The target is Ribonuclease 3 from Alphaproteobacteria.

Target sequence: MKRRNLDKLSDVLEHQFERTELLERALTHPSVEENEDYERLEFLGDRVLGLVIADCLLELYPLEDEGDLAARYNELVRQERLAEVAELLDLGRFMRIGKGEDKSLKSQPALLANVCEAIIAALYLDGGLEAARSLIRTHWATSIAAQIAPPKDSKSELQEWAMSQGFALPDYEEVARAGPDHAPVFTMEVRVEGQVPASGTGSSKKAAESEAASALLQQLSDLE

Starting minibinder sequence: MKKMSKKQKEKRLLALKAAMAVILIKGMEEGIDAEEPMEQFAKAFGLSEEELEEILKEIEGLDKEEAEKYLDSVEEKYKSQ

Co-folded model of the target and the binder:
Amino acid sequence: MKRRNLDKLSDVLEHQFERTELLERALTHPSVEENEDYERLEFLGDRVLGLVIADCLLELYPLEDEGDLAARYNELVRQERLAEVAELLDLGRFMRIGKGEDKSLKSQPALLANVCEAIIAALYLDGGLEAARSLIRTHWATSIAAQIAPPKDSKSELQEWAMSQGFALPDYEEVARAGPDHAPVFTMEVRVEGQVPASGTGSSKKAAESEAASALLQQLSDLE
Amino acid sequence: MKKMSKKQKEKRLLALKAAMAVILIKGMEEGIDAEEPMEQFAKAFGLSEEELEEILKEIEGLDKEEAEKYLDSVEEKYKSQ
């Protein structure tokens, strides 16, 4: 089997694989007829990334509660972040895809994210937790740094924006409530002068209001 | 566990310089003093006193536009490795 210049990838990952089949497996899309594609490694890599990121957040934010930590965590481990790292590492050029498949698969964010997680798992299995941690800490450093100031609450951010425009404060209204009494779903609408109202849903009025505020902020960002 | 090569150390340091520039820029945008966040980040990421001092010398006194240019230059160096 041609190596696809995997020694170069090992240099980029800063790890010399003893079990080179792990690296090859991490790069193999399910469309290849081989039984050993990246999907099982992806499963493991998701958890390794999660462990490393959670551990880092606990150290950085010892006074934040689980809810705030979870919000930070979700932002750091989502597909977009994995795809960005995969693009930085140029993982797509090393991917193996099935004959007859469109080569554009190698640039699809979702597939790049899967390969990135599989690479993390390959590092973990071959070099232990520290090998995976080193890659993650290096390549997530700027994303983690961007969170060092607390994320603004969407309701507070929208209020600040409205005040900056000389508008009245955002006005929230419940427009729907569904589901059983013990697991309700609230729909809240937010109105700000001069804007199309936005809505959000949540398991509490507060959660729905935050979602609505977030939606309206997105409308404002799209207009700029 | 293998020792980091000179190249690995340089790449790690570039990533940390970029991260510190991000903290500085974010602090300017939010009106937040970046000193404590930078110290927290340095501790969490295991920066030596020498590494932190090197980074601080490069970014102290920069305004936002200068910090953004610094970040761009560091990211380009990182990407080229």

All structures and binding outcomes described here are computed predictions, and none comes from an experiment.

The first design makes two replacements in helix 1 of the binder, A19H and I23M, and ranks lower than the starting sequence, which remains the reference. Binder Ala19 rests against target Ala141 and Thr142, and Ile23 against target Ala145 and Ile148. In the variant the binder sits differently: His19 hydrogen-bonds to target Tyr61 and to the backbone of Ala145 and Gln147, while Met23 also lies against Tyr61. The larger side chains may not fit the original arrangement, although their effects cannot be separated.

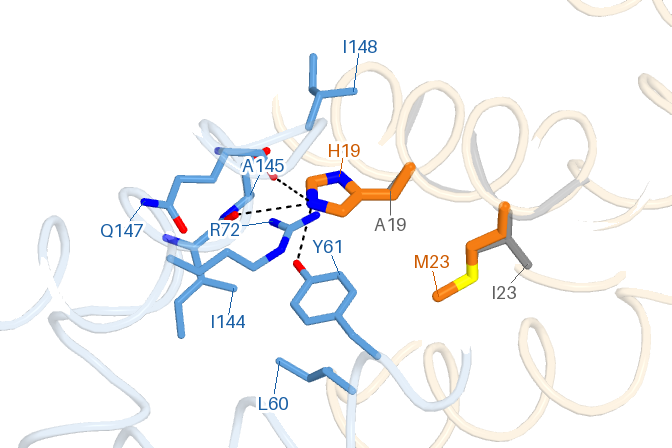
A19H and I23M near target Tyr61, Ala145 and Ile148, with the old binder laid onto the new pose, old side chains in gray, new ones in orange and target residues in blue. Throughout, dashed lines are the polar contacts of just the one model drawn; the text counts only contacts that most of the models share.

With F41L and A44I, both in helix 2, the modelled interface deteriorates sharply. Binder Phe41 covers target Ala141 and Ala145, whose short side chains leave room for a ring, whereas Leu41 meets target Ile148 instead. Ile44 keeps the alanine's contacts with target Glu59 and Leu60 and its backbone hydrogen bond to Arg137. Next door, binder Phe45 loses target Cys56 and Ile144, so the pair seems to loosen the packing of the whole patch.

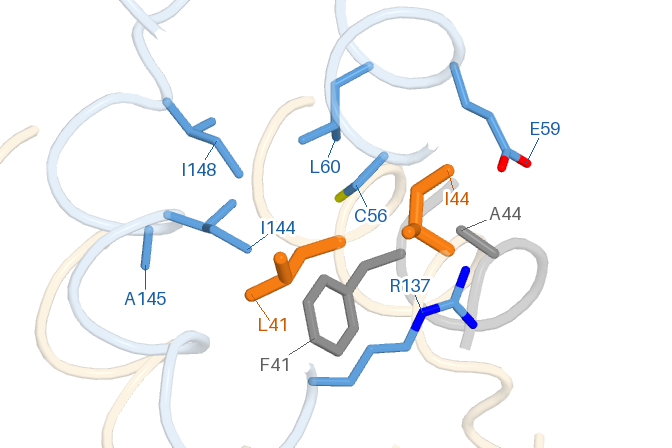
F41L and A44I among target Glu59, Leu60, Arg137, Ala145 and Ile148.

The single replacement F45W, in helix 2, ranks higher and becomes the reference. Trp45 retains the phenylalanine's contacts with target Cys56, Arg137, Ala141 and Ile144, extends to Leu60, and hydrogen-bonds to the Arg137 backbone. An indole offers a broader nonpolar face than a phenyl ring, along with an NH donor, and both probably suit this site between target helices. Elsewhere, binder Ile32 takes over from Ile23 in touching target Ile148.

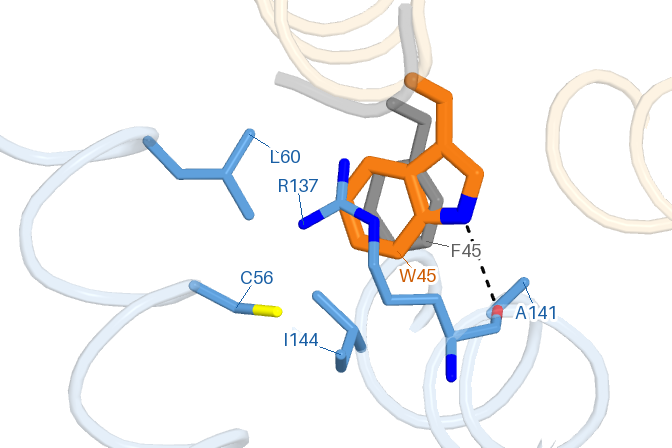
F45W with target Cys56, Leu60, Arg137, Ala141 and Ile144.

Adding V22I and G27S to helix 1 of this reference is strongly disfavored by the calculation. Binder Ile22 touches the same target residues as the valine, Thr142, Ala145 and Ala146. Gly27 only grazes target Ile148, and Ser27 has no lasting partner. Meanwhile binder Lys26 and Ile32 come away from Ile148, and Phe41 from Ala145. Extra bulk at either changed position may prop the surfaces apart.

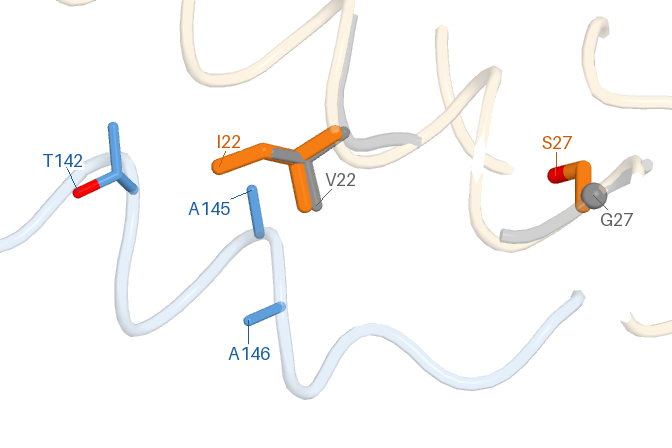
V22I and G27S with target Thr142, Ala145 and Ala146, the old binder superposed on the new pose.

The design carrying K26W and E30K, further along helix 1, ranks far lower. In the reference, binder Lys26 lies against target Ala146 and Ile148, while Glu30 just brushes target Ile148 and Ala149. The variant cannot be placed reliably on the target, so there are no new contacts to interpret. A rigid ring in place of a flexible lysine could be responsible, as could the charge reversal.

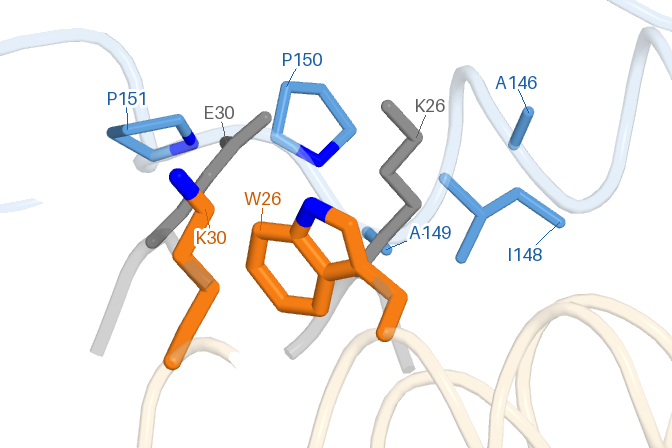
K26W and E30K beside target Ala146, Ile148, Ala149, Pro150 and Pro151.

When E30F in helix 1 is combined with W45V in helix 2, the modelled interface deteriorates severely. Again no dependable binding arrangement emerges. Valine is too short to span the target surface that binder Trp45 covers, and its side chain cannot donate a hydrogen bond to the Arg137 backbone. That loss is the likelier cause, given how little Glu30 touches the target, but the phenylalanine may contribute.

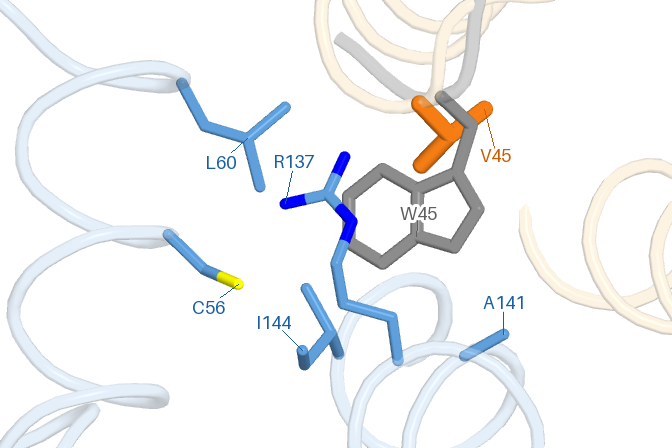
W45V with target Cys56, Leu60, Arg137, Ala141 and Ile144, the variant laid onto the earlier design's pose.

E30A on its own is disfavored by the calculation. The binder glutamate's faint contact with target Ile148 and Ala149 disappears, and the surroundings shift. Binder Lys26 and Ile32 release Ile148, and Phe41 trades target Ala141 for Ile148. New hydrogen bonds from binder Gln8 and Gln40 to the target backbone, at Glu14 and Leu60 respectively, apparently do not compensate. Glu30 may help indirectly, by keeping its neighbors positioned against the target loop.

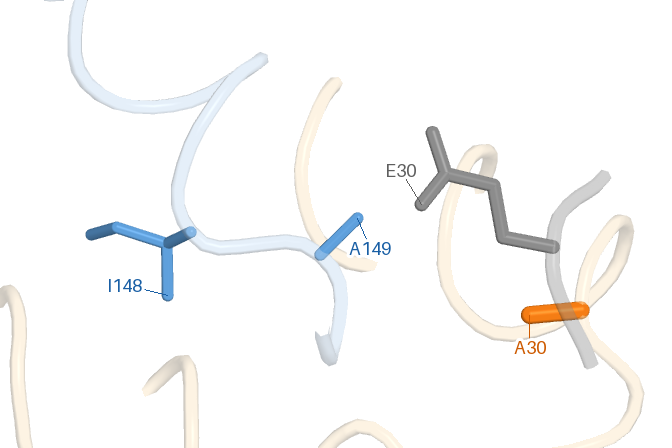
E30A next to target Ile148 and Ala149.

Taken alone, G27S ranks lower than the reference. The binder gives up the glycine's glancing contact with target Ile148, although Ile23 regains its own contact there. Such small changes do not clearly explain the result. The drop is smaller than with V22I included, which suggests that the isoleucine carries a cost of its own in that pair.

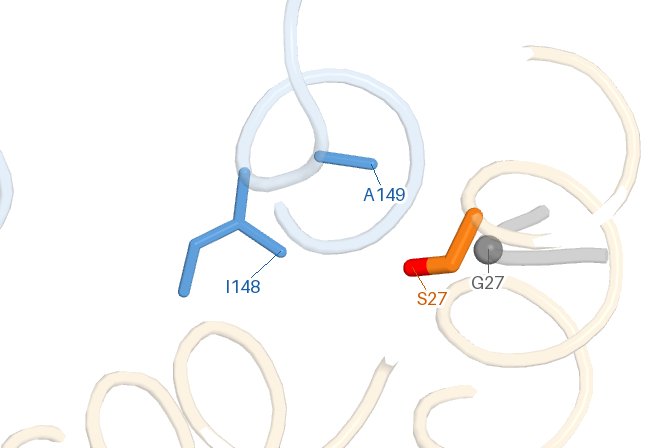
G27S near target Ile148 and Ala149.

In helix 4, K79L leaves the ranking essentially unchanged and is not carried forward. Lysine and leucine both lean on target Leu88, and the only contact lost is between binder Gln8 and target Glu14. The hydrocarbon part of the lysine presumably already supplies what Leu88 can use, so a fully nonpolar side chain adds little.

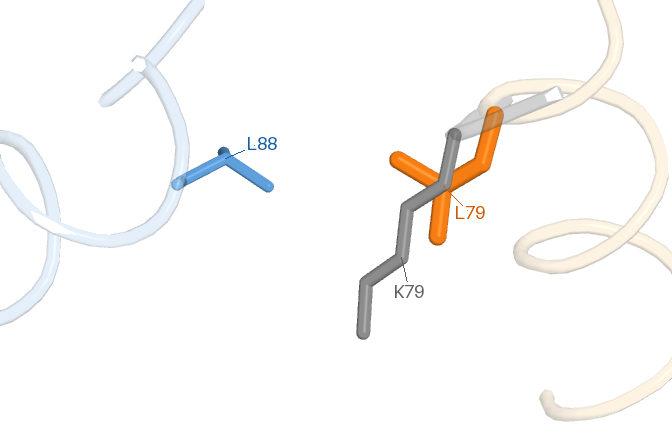
K79L alongside target Leu88.

The helix 2 pair F41T and A44L is heavily disfavored, and the calculation finds no trustworthy placement for the binder. A small, polar threonine is unlikely to cover target Ala141 and Ala145 as Phe41 does, and leucine needs more room than Ala44 beside target Glu59 and Leu60. Like F41L with A44I, this design removes the ring while enlarging position 44, so the blame cannot be assigned to one site.

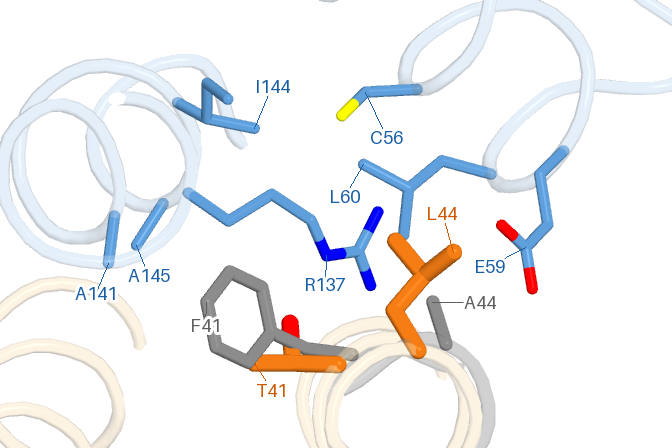
F41T and A44L with target Glu59, Leu60, Ala141 and Ala145, the variant superposed on the earlier design's pose.

A19L, a lone replacement in helix 1, ranks far below the reference. Binder Ala19 fits against target Ala141 and Thr142, and with leucine there the binder's position becomes uncertain. The likely reading is that the two helices approach closely enough to admit a methyl group but not a long, branched side chain. The changed pose of the design containing His19 agrees with that view.

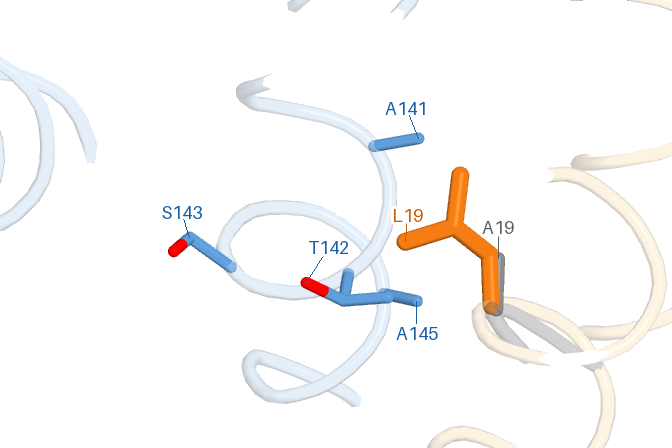
A19L with target Ala141, Thr142, Ser143 and Ala145, the variant laid onto the earlier design's pose.

With A15T in helix 1 and Y78F in helix 4, the modelled interface improves, and this design, which retains Trp45, becomes the reference. Binder Ala15 scarcely reaches target Thr138 and Thr142, whereas Thr15 settles against Thr138. Phe78 meets target His139 as the tyrosine does, so that contact needs no hydroxyl. Some packing is lost: binder Gln8 with target Glu14, Ala19 with Thr142, and Lys79 with Leu88. Threonine filling a small gap is a plausible source of the gain, but neither replacement is tested alone.

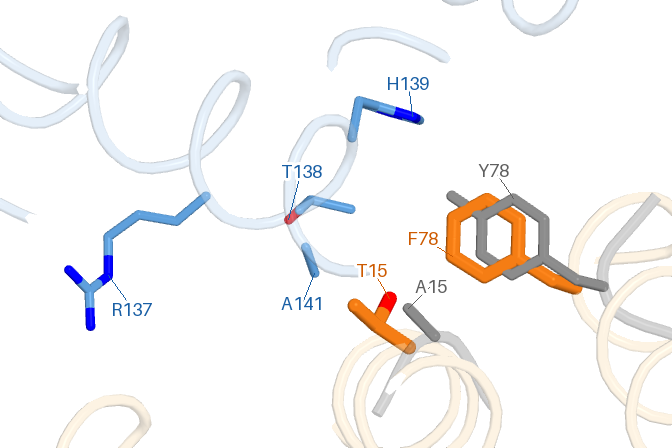
A15T and Y78F with target Arg137, Thr138, His139 and Ala141.

On this new background, G27S ranks about level with the reference and is not kept. Binder Ser27 skims target Ile148 much as the glycine does. Binder Lys79 recovers target Leu88, while Phe41 loses target Ala141. The cost of serine thus seems to depend on the surrounding sequence, though it brings no benefit in either setting.

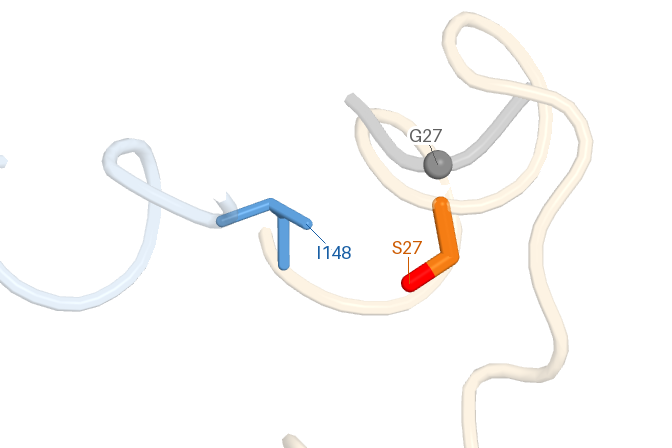
G27S beside target Ile148.

The calculation neither favors nor disfavors A44V in helix 2, so the reference stands. Binder Val44 preserves the contacts with target Glu59 and Leu60 and the hydrogen bond to Arg137, which uses the binder's backbone and so needs no particular side chain. Binder Trp45, however, no longer touches Leu60. Whatever the larger side chain adds may be offset by this loss at its neighbor.

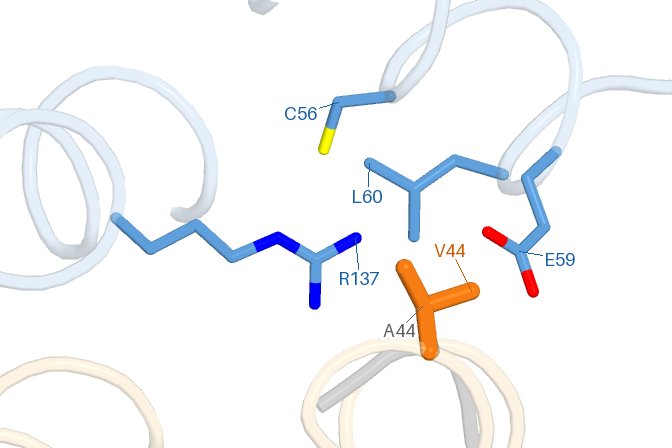
A44V with target Cys56, Glu59, Leu60 and Arg137.

D72K reverses a charge in helix 4, and the modelled interface is much the same. Neither aspartate nor lysine at this binder position makes a persistent contact with the target, which probably explains the indifference. The reference keeps Asp72.

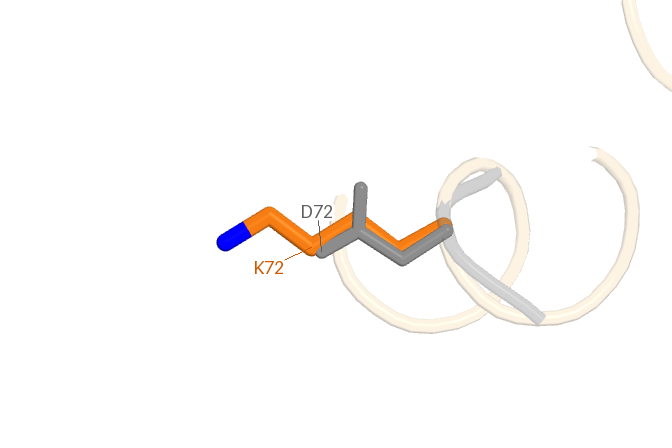
D72K, with no target residue close enough to be drawn.

Together, G27S and A44V rank roughly even with the reference, and neither is adopted. Binder Ser27 has no stable target partner, Val44 holds the alanine's contacts, and Trp45 again loses target Leu60. Binder Gln40 now rests on Leu60 and hydrogen-bonds to the target backbone at Glu59 and Leu60. As with E30A, additional hydrogen bonds in the model do not translate into a higher ranking.

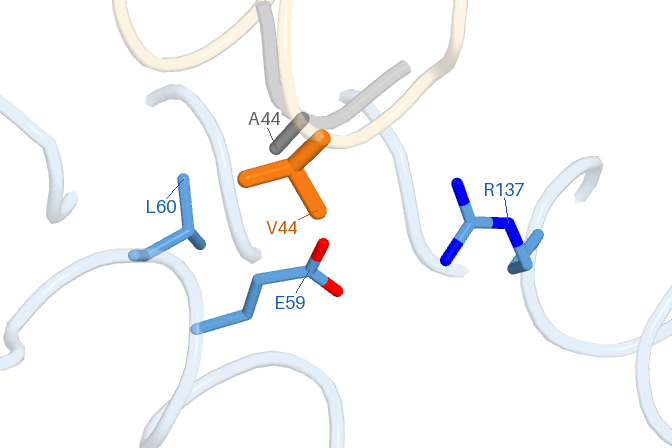
A44V with target Glu59, Leu60 and Arg137.

The best design overall carries A15T, F45W and Y78F. It ranks far higher than the starting sequence, and its interface is predicted with confidence.

Final minibinder sequence: MKKMSKKQKEKRLLTLKAAMAVILIKGMEEGIDAEEPMEQFAKAWGLSEEELEEILKEIEGLDKEEAEKYLDSVEEKFKSQ

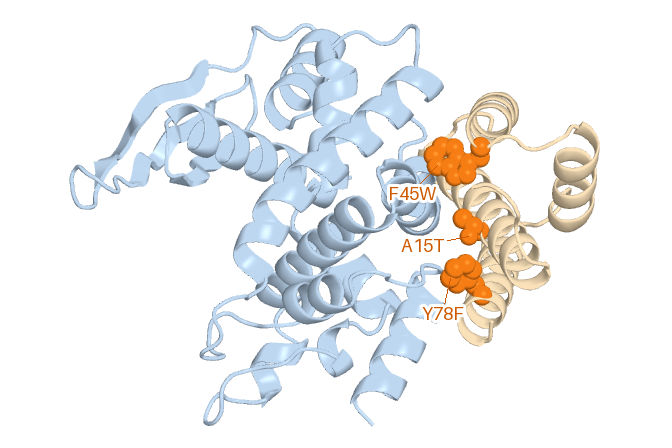
The whole final complex, with the target in pale blue, the binder in pale orange and the side chains changed by A15T, F45W and Y78F as orange spheres.

Against this target, the predictions favor a closely fitted, largely nonpolar face laid along the helix running through Arg137 to Ala146, reaching Glu59 and Leu60 on one side and the loop residue Ile148 beyond its end. The clearest preference is for tryptophan at binder position 45, where it packs among target Leu60, Arg137, Ala141 and Ile144 and bonds to the Arg137 backbone. Binder Phe41 is worth keeping over target Ala141 and Ala145, although that evidence comes from paired replacements. Close approaches suit small side chains: alanine at binder position 19, valine at 22, and alanine or valine at 44.

Around that center, the calculation favors binder Thr15 and Phe78 as a pair, against target Thr138 and His139. Binder Lys26, Ile32 and Pro37 gather around target Ile148, Ile23 meets target Ala145, and Lys11 forms a salt bridge with target Glu14. Binder Glu30 is best retained despite its slight contact, serine offers no advantage over Gly27, and the replacements tried at 72 and 79 make little difference. For predicted binding, the changes to avoid are added bulk at positions 19 and 22, loss of the aromatic rings at 41 and 45, and replacements that draw Lys26 and Ile32 away from target Ile148.